# Reading a minibinder's interface with a PIN family toxin

The starting design is a helical minibinder of 66 residues that rests mainly on its second helix when it meets its target, a PIN family toxin from a Chloroflexota toxin-antitoxin system. All structures and outcomes here are computed predictions, untested by experiment.

Target sequence: MSDKLKAVFDTQIFLRALIKSASVNARITSLEFRNSFVLYISDAIEAEIVEVLNRPRIRSKFPQITDDLVAGTLSDLRQAQRVTVDVVEQVSRDPKDDMFLACAKAAEADYLVSADNDLLVLEQYGSTRIVDAVTFLDVLIRIQENRD

Starting design: QEIDVWEYAEERLKEIKKRYGPEKLKKVKYKIYEFMAFLEGKTFKDNKERKERVEKFVKEIEELLQ

Computed backbone of the complex, before any changes:
């Protein structure tokens, strides 16, 4: 029985964390909250993170995203819990949105953290709440205060 | 013809930079960065959706720069 909060992150959360190191996105991906929740990923999500962070147009636009930072991000993802996802439902939206929703369902995640309004307007998918990074940070802060 | 939404946005933001000047754009620098990153990771149905998404962002930026 795990009592820890379960979350899935949109790929954009990791990308934005590297674009601006003094940001909410950077805080929720940092060591600061490592013990407050369990991050869940699928093979599809990890593959997208790797691909996006190494995409030439992204690296050219955001030179602050270095090989070392990407390696650090991928090393941190090794500590995430993996779920096997069978995406059988096709939604009339971006297929990448389907993989985050499917991962959240397979993980029985409490939260899906996203920067995409197409996901955020859903508010919820099954028992998973869909929230932005600011809202998720507030949740994490509250969890730490309650543990103290 | 399918447009490159990223390039479309770049052209529109160049127009905004000319209209308002680079100093005002510093205030919205990271919003622009995050939007460009969002576009690169997003799938769009057609050119109408691509243009509408960019124009929505441009309008939001212009409101912030007023």
């Amino acid at each position: 029985m795990s009592d820890k909060l379960k979350a899935v992150f949109d790929t954009q959360i990791f990308l934005r964390a590297l674009i601006k190191s003094a940001s909410v996105n950077a805080r929720i991906t940092s060591l600061e909250f490592r013990n407050s929740f369990v991050l869940y990923i699928s093979d599809a999500i990890e593959a997208e993170i790797v691909e996006v962070l190494n995409r030439p147009r992204i690296r050219s636009k955001f030179p602050q995203i270095t090989d070392d930072l990407v390696a650090g991000t991928l090393s941190d993802l090794r500590q995430a819990q993996r779920v096997t996802v069978d995406v059988v439902e096709q939604v009339s939206r971006d297929p990448k949105d389907d993989m985050f929703l499917a991962c959240a369902k397979a993980a029985e995640a409490d939260y899906l953290v996203s920067a995409d309004n197409d996901l955020l307007v859903l508010e919820q998918y099954g028992s998973t709440r869909i929230v932005d990074a600011v809202t998720f940070l507030d949740v994490l802060i509250r969890i730490q205060e309650n543990r103290d | 013809q399918e447009i490159d939404v990223w390039e479309y946005a770049e052209e529109r933001l160049k127009e905004i930079k000319k209209r308002y000047g680079p100093e005002k754009l510093k205030k919205v620098k990271y919003k622009i960065y995050e939007f460009m990153a969002f576009l690169e990771g997003k799938t769009f149905k057609d050119n109408k959706e691509r243009k509408e998404r960019v124009e929505k962002f441009v309008k939001e930026i212009e409101e912030l720069l007023q």

Along binder helix 2, Tyr30, Tyr33 and Ala37 cover a hydrophobic target patch formed by Leu15, Ile19 and Phe62. Charge pairs surround it. Binder Asp4, Glu10, Glu34 and Glu40 face basic target residues, while binder Lys42 reaches a cluster of aspartates. Each swap is made on the working design, the best so far, which at first is this one.

## 1. Glu10→Pro

May I ask whether you expect Glu10→Pro to bind the target less or more avidly than the working design?

Prediction: Far less avidly. Binder Glu10, in helix 1, forms a salt bridge with target Lys61, and with proline the binder can no longer be placed reliably. Proline lacks both the charge and the backbone NH that a helix needs, so it may damage contact and fold together.

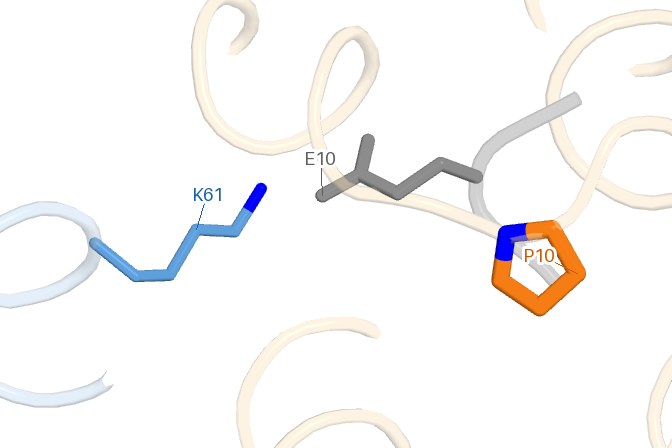
Glu10→Pro laid onto the earlier pose near target Lys61, with the old side chain gray, the new one orange and target residues blue. Only one of the repeated predictions is pictured each time, with dashes for its possible hydrogen bonds; only those that persist from model to model count as bonds in the text.

## 2. Glu34→Leu

What's the predicted binding verdict on Glu34→Leu?

Prediction: Unfavorable, with weaker binding. Binder Glu34, in helix 2, lies against target Arg16 and pairs with its charge. Leucine keeps the touch but loses the salt bridge, which suggests that the charge is the valuable part.

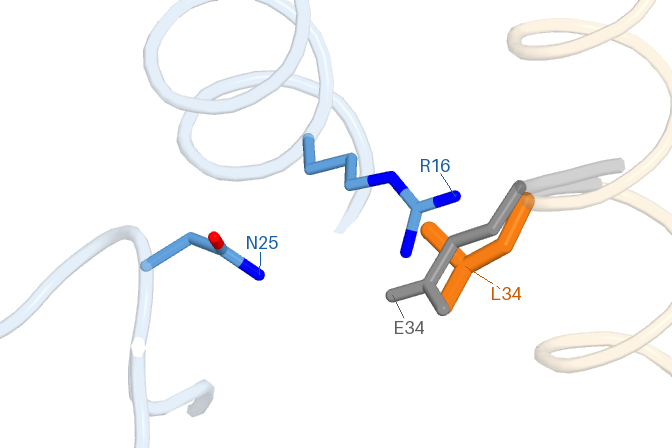
Glu34→Leu with target Arg16 and Asn25.

## 3. Lys51→Met

Does Lys51→Met strengthen or weaken the modelled complex?

Prediction: Weakens it greatly. Binder Lys51 sits in helix 3 without any lasting contact with the target, yet the methionine design finds no dependable pose. The contacts do not explain this result.

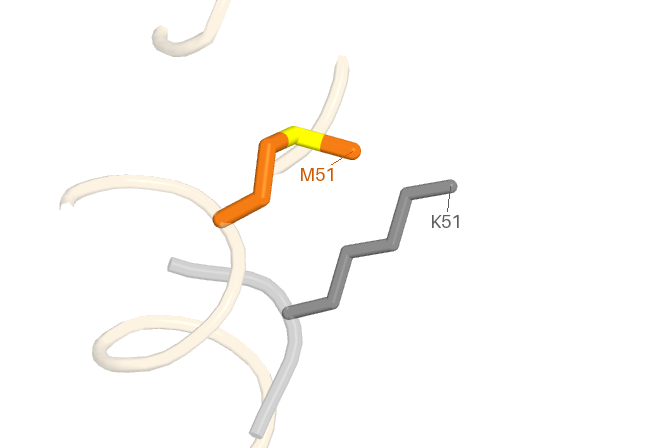
Lys51→Met, with no target residue near enough to draw.

## 4. Glu40→Ser

Does Glu40→Ser weaken or strengthen the binder's predicted association with the target?

Prediction: Weakens it greatly. Binder Glu40, in helix 2, forms salt bridges with target Arg55 and Arg57, makes a backbone hydrogen bond with Arg55 and leans on Ile58. With serine, the binder's placement becomes uncertain. This design seems to depend on an anchor that a short, neutral side chain cannot supply.

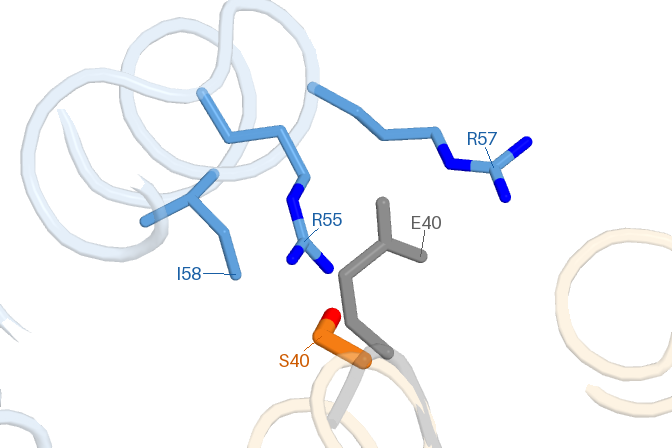
Glu40→Ser laid onto the earlier pose, with target Arg55, Arg57 and Ile58.

## 5. Tyr30→Phe

What does Tyr30→Phe do to the computed strength of the complex?

Prediction: Weakens it. Binder Tyr30 rests against target Ile19 and Lys20, whereas phenylalanine keeps only Lys20. Binder Lys42 also loses its salt bridge with target Asp97. Removing the hydroxyl may shift how helix 2 sits.

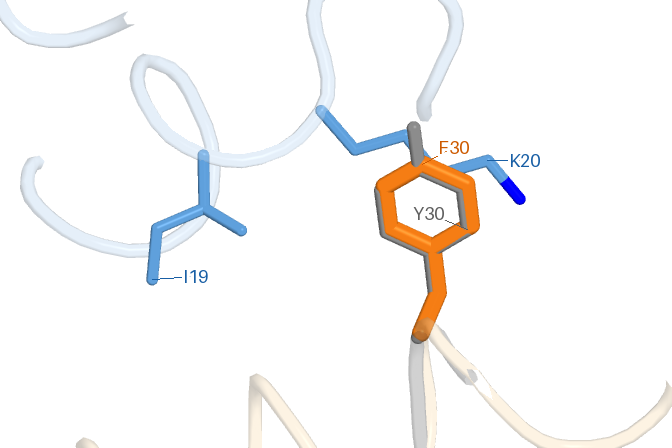
Tyr30→Phe with target Ile19 and Lys20.

## 6. Tyr33→Arg

Would you expect Tyr33→Arg to bind less or more avidly than the working design?

Prediction: Far less avidly. Binder Tyr33 nestles among target Ile19, Lys61 and Phe62, and the arginine design has no trustworthy pose. A positive charge probably fits poorly between hydrophobic side chains and a lysine.

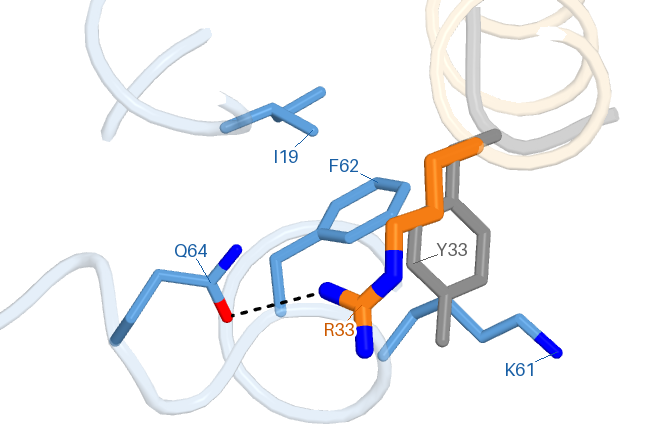
Tyr33→Arg with target Ile19, Lys61, Phe62 and Gln64.

## 7. Glu10→Asp

What's the computed binding verdict on Glu10→Asp?

Prediction: Unfavorable, with weaker binding. Aspartate preserves the salt bridge with target Lys61, but binder Tyr33 loses touch with that lysine, and binder Lys42 no longer pairs with target Asp97. The shorter acid may hold its partner at the expense of other contacts, so reach seems to matter along with charge.

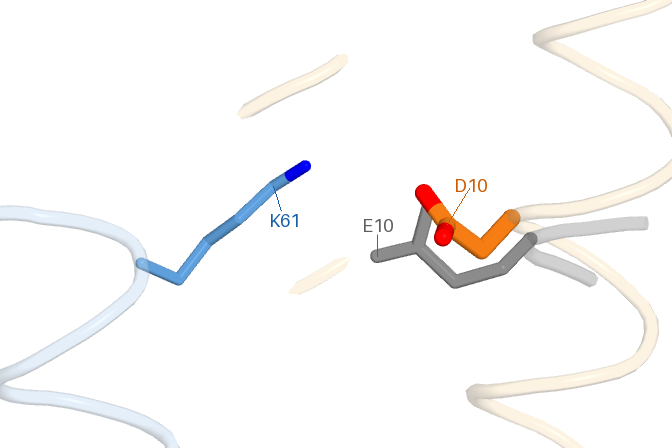
Glu10→Asp with target Lys61.

## 8. Phe38→Gln

Does Phe38→Gln strengthen or weaken the predicted complex?

Prediction: Does neither to any clear degree. Binder Phe38, in helix 2, only grazes target Gln12, Arg16 and Asp116. Glutamine settles against Gln12, while binder Tyr33 loses contact with target Lys61. Gain and loss may cancel, and the starting design remains the working design.

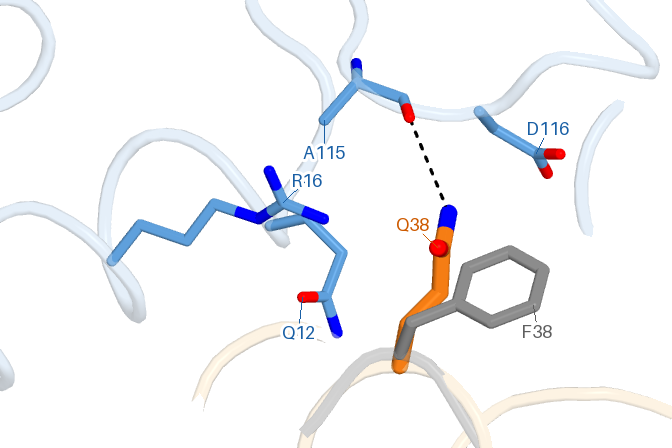
Phe38→Gln with target Gln12, Arg16, Ala115 and Asp116.

## 9. Ala37→Ile

Does Ala37→Ile weaken or strengthen the modelled association?

Prediction: Strengthens it. Binder Ala37 touches target Leu15 and Phe62 and has a backbone hydrogen bond with Gln12. Isoleucine gives up that bond but extends to Ile19. Elsewhere, binder Trp6 gains target Ile58, and binder Tyr30 loses Ile19. The larger, branched side chain probably fills the hydrophobic patch better. Ile37 joins the working design.

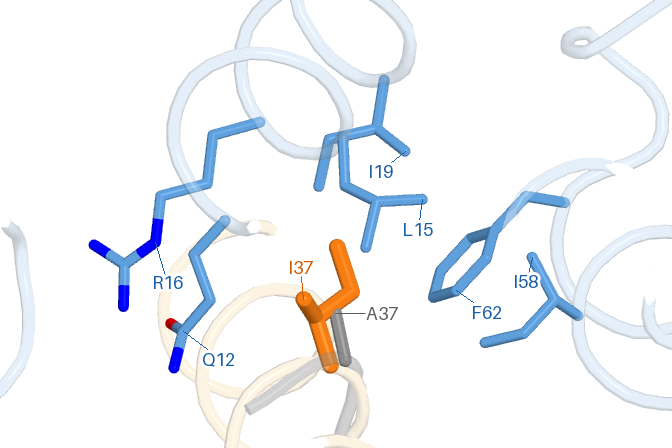
Ala37→Ile with target Gln12, Leu15, Arg16, Ile19, Ile58 and Phe62.

## 10. Tyr30→Trp

What does Tyr30→Trp do to the predicted strength of the complex?

Prediction: Nothing notable. Binder Tyr30 now rests only on target Lys20. Tryptophan's larger ring also reaches Ile19, but binder Tyr33 loses that same residue. This looks like an even trade, and Tyr30 stays.

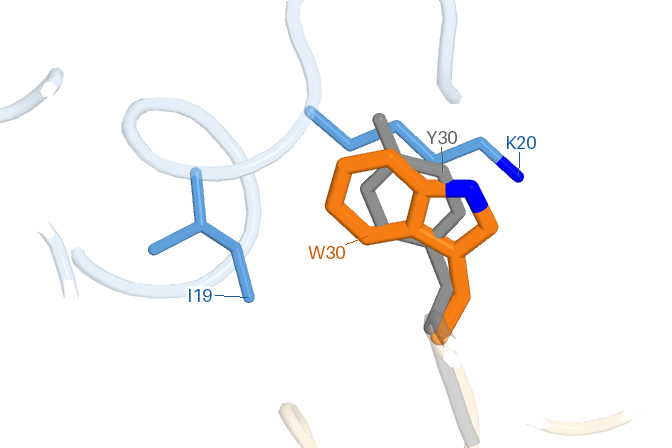
Tyr30→Trp with target Ile19 and Lys20.

## 11. Asp4→His

May I ask whether you expect Asp4→His to bind less or more avidly than the working design?

Prediction: Far less avidly. Binder Asp4, in the loop before helix 1, forms a salt bridge with target Arg57, which histidine merely brushes. Binder Ile37 gains a backbone hydrogen bond with target Gln12, apparently too little to replace the charge pair.

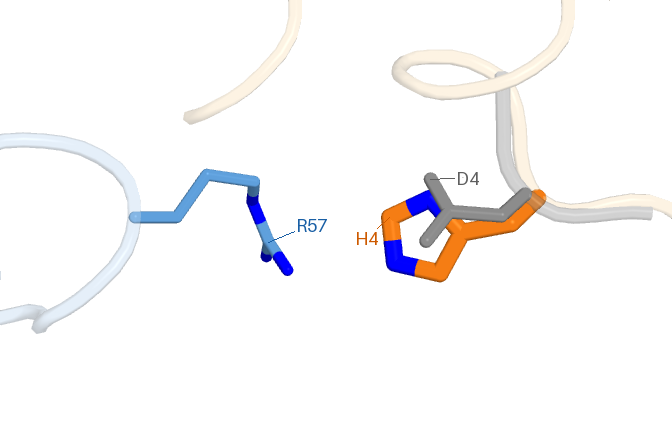
Asp4→His with target Arg57.

## 12. Lys42→Asn

What's the predicted binding verdict on Lys42→Asn?

Prediction: Unfavorable, with weaker binding. From the loop after helix 2, binder Lys42 forms salt bridges with target Asp116 and Asp118. Short, neutral asparagine hardly reaches them. Binder Glu40 and Thr43 also lose hydrogen bonds with target Arg55 and Asp94, respectively. New contacts with target Arg16 and Asp94 do not appear to make up for the missing positive charge.

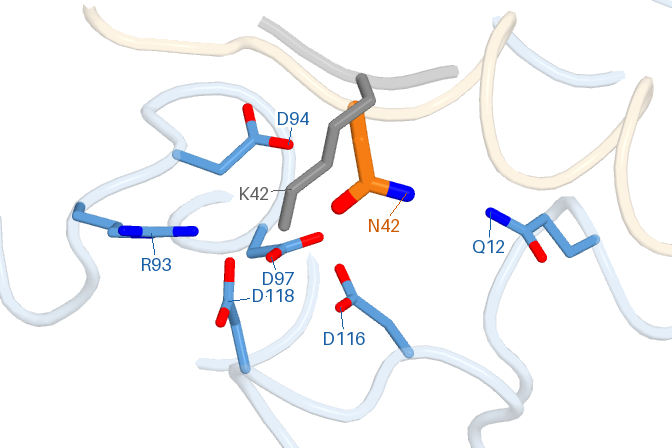
Lys42→Asn with target Gln12, Arg93, Asp94, Asp97, Asp116 and Asp118.

## 13. Glu40→Ser

Does Glu40→Ser, made on the current working design, strengthen or weaken the modelled complex?

Prediction: Strengthens it. Serine gives up glutamate's packing and its salt bridges with target Arg55 and Arg57, but keeps the backbone hydrogen bond with Arg55. Binder Glu7 now pairs with Arg57, while binder Ile37 and Thr43 gain target Arg16 and Lys96, respectively.

The same swap fares very badly in design 4, and the two sequences differ only at position 37. Plausibly, Ile37 steadies helix 2 enough for the surrounding contacts to rearrange. Ser40 is carried forward.

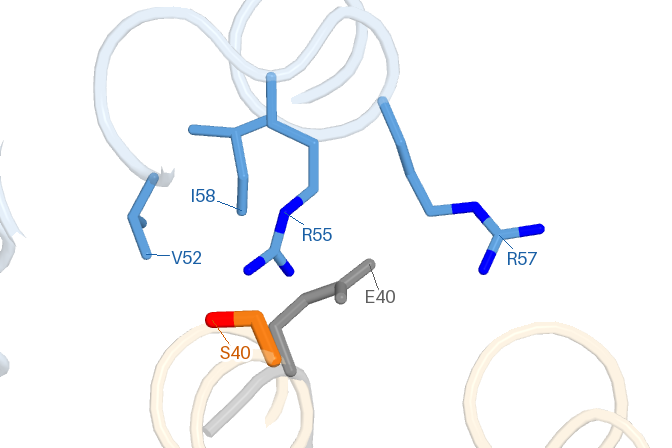
Glu40→Ser with target Val52, Arg55, Arg57 and Ile58.

## 14. Tyr30→Trp

With Ser40 in place, does Tyr30→Trp weaken or strengthen the predicted association?

Prediction: Weakens it. Tryptophan again adds target Ile19 to tyrosine's contact with Lys20, this time with no loss elsewhere. The contacts do not account for the decline, and Tyr30 stays.

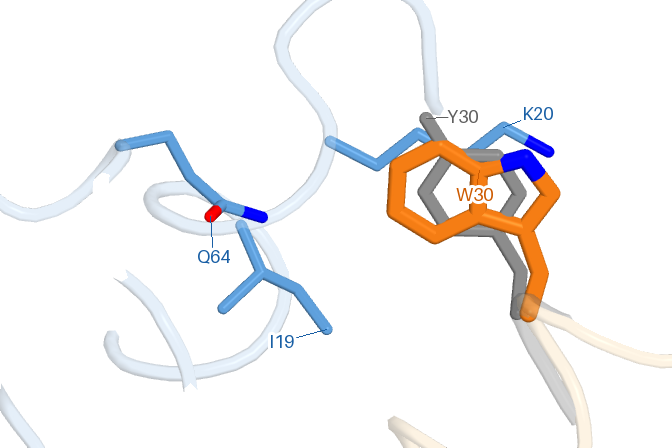
Tyr30→Trp with target Ile19, Lys20 and Gln64.

## 15. Tyr33→His

What does Tyr33→His do to the computed strength of the complex?

Prediction: Weakens it greatly. Binder Tyr33 lies against target Ile19 and Phe62, whereas histidine holds no consistent contact. Binder Lys42 also stops resting against target Asp94. Together with the arginine swap, this suggests that the site needs a large, mostly nonpolar ring.

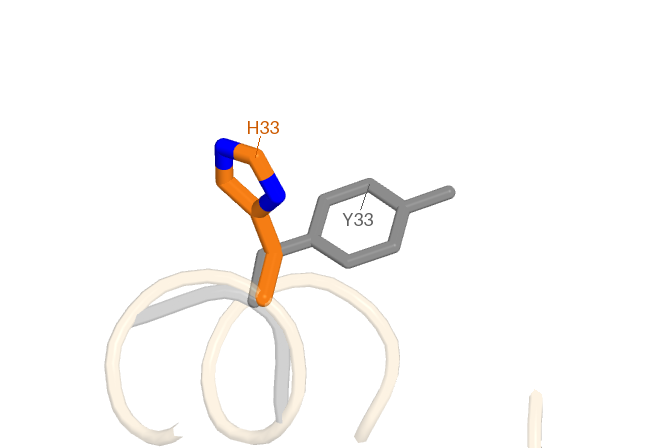
Tyr33→His, with the old binder laid onto the new pose and no target residue near enough to draw.

## 16. Gly41→Leu

Would you expect Gly41→Leu to bind less or more avidly than the working design?

Prediction: More avidly. Binder Gly41, at the end of helix 2, only skims target Glu48, Asp94 and Lys96. Leucine tucks against Thr11, Gln12, Glu48 and Val52. It probably fills space that glycine leaves empty, meeting the valine and the carbon portions of the polar side chains. Leu41 is kept.

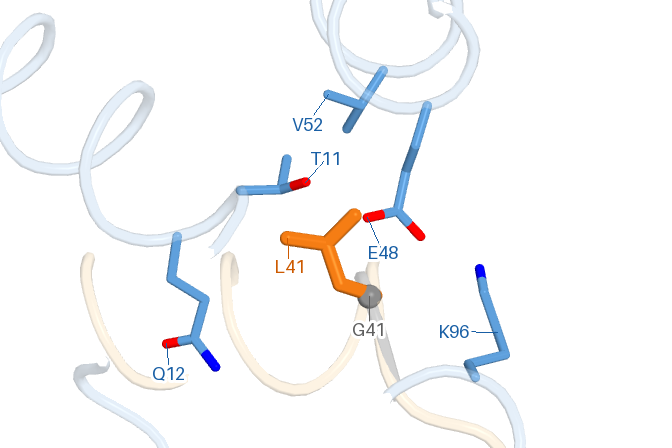
Gly41→Leu with target Thr11, Gln12, Glu48, Val52 and Lys96.

## What this target wants from a binder

The best design overall is design 16, which combines Ala37→Ile, Glu40→Ser and Gly41→Leu. It is predicted to bind far better than the starting design, and its interface is modelled with confidence.

Final design: QEIDVWEYAEERLKEIKKRYGPEKLKKVKYKIYEFMIFLSLKTFKDNKERKERVEKFVKEIEELLQ

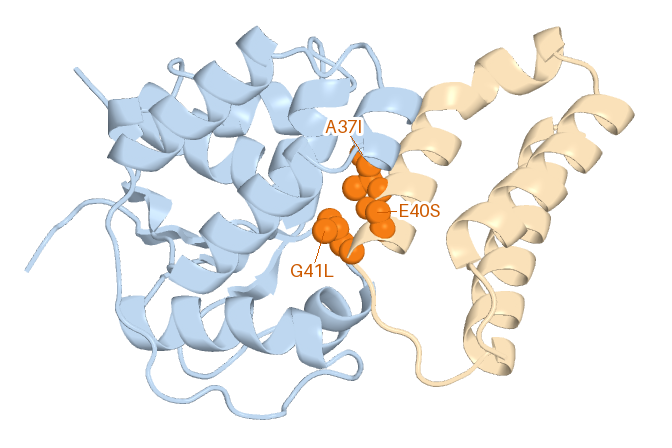
The final complex, with the target pale blue, the binder pale orange and side chains that differ from the start as orange spheres.

The predictions favor a well-filled hydrophobic face on binder helix 2. Tyr33 and Ile37 together cover target Leu15, Ile19 and Phe62, and Leu41 occupies the space beside target Val52. At binder position 30, neither phenylalanine nor tryptophan improves on tyrosine.

Around that face, they favor complementary charges with enough reach: binder Asp4 for target Arg57, Glu10 for Lys61, Glu34 for Arg16, and Lys42 for the aspartate cluster. Binder position 40 depends on context, preferring glutamate alongside Ala37 and serine alongside Ile37.

They argue against proline within helix 1, arginine or histidine at position 33, a shorter acid at position 10, and removing the charge at positions 4, 34 or 42. They also disfavor methionine at position 51, so even a residue away from the interface should not be assumed free to change.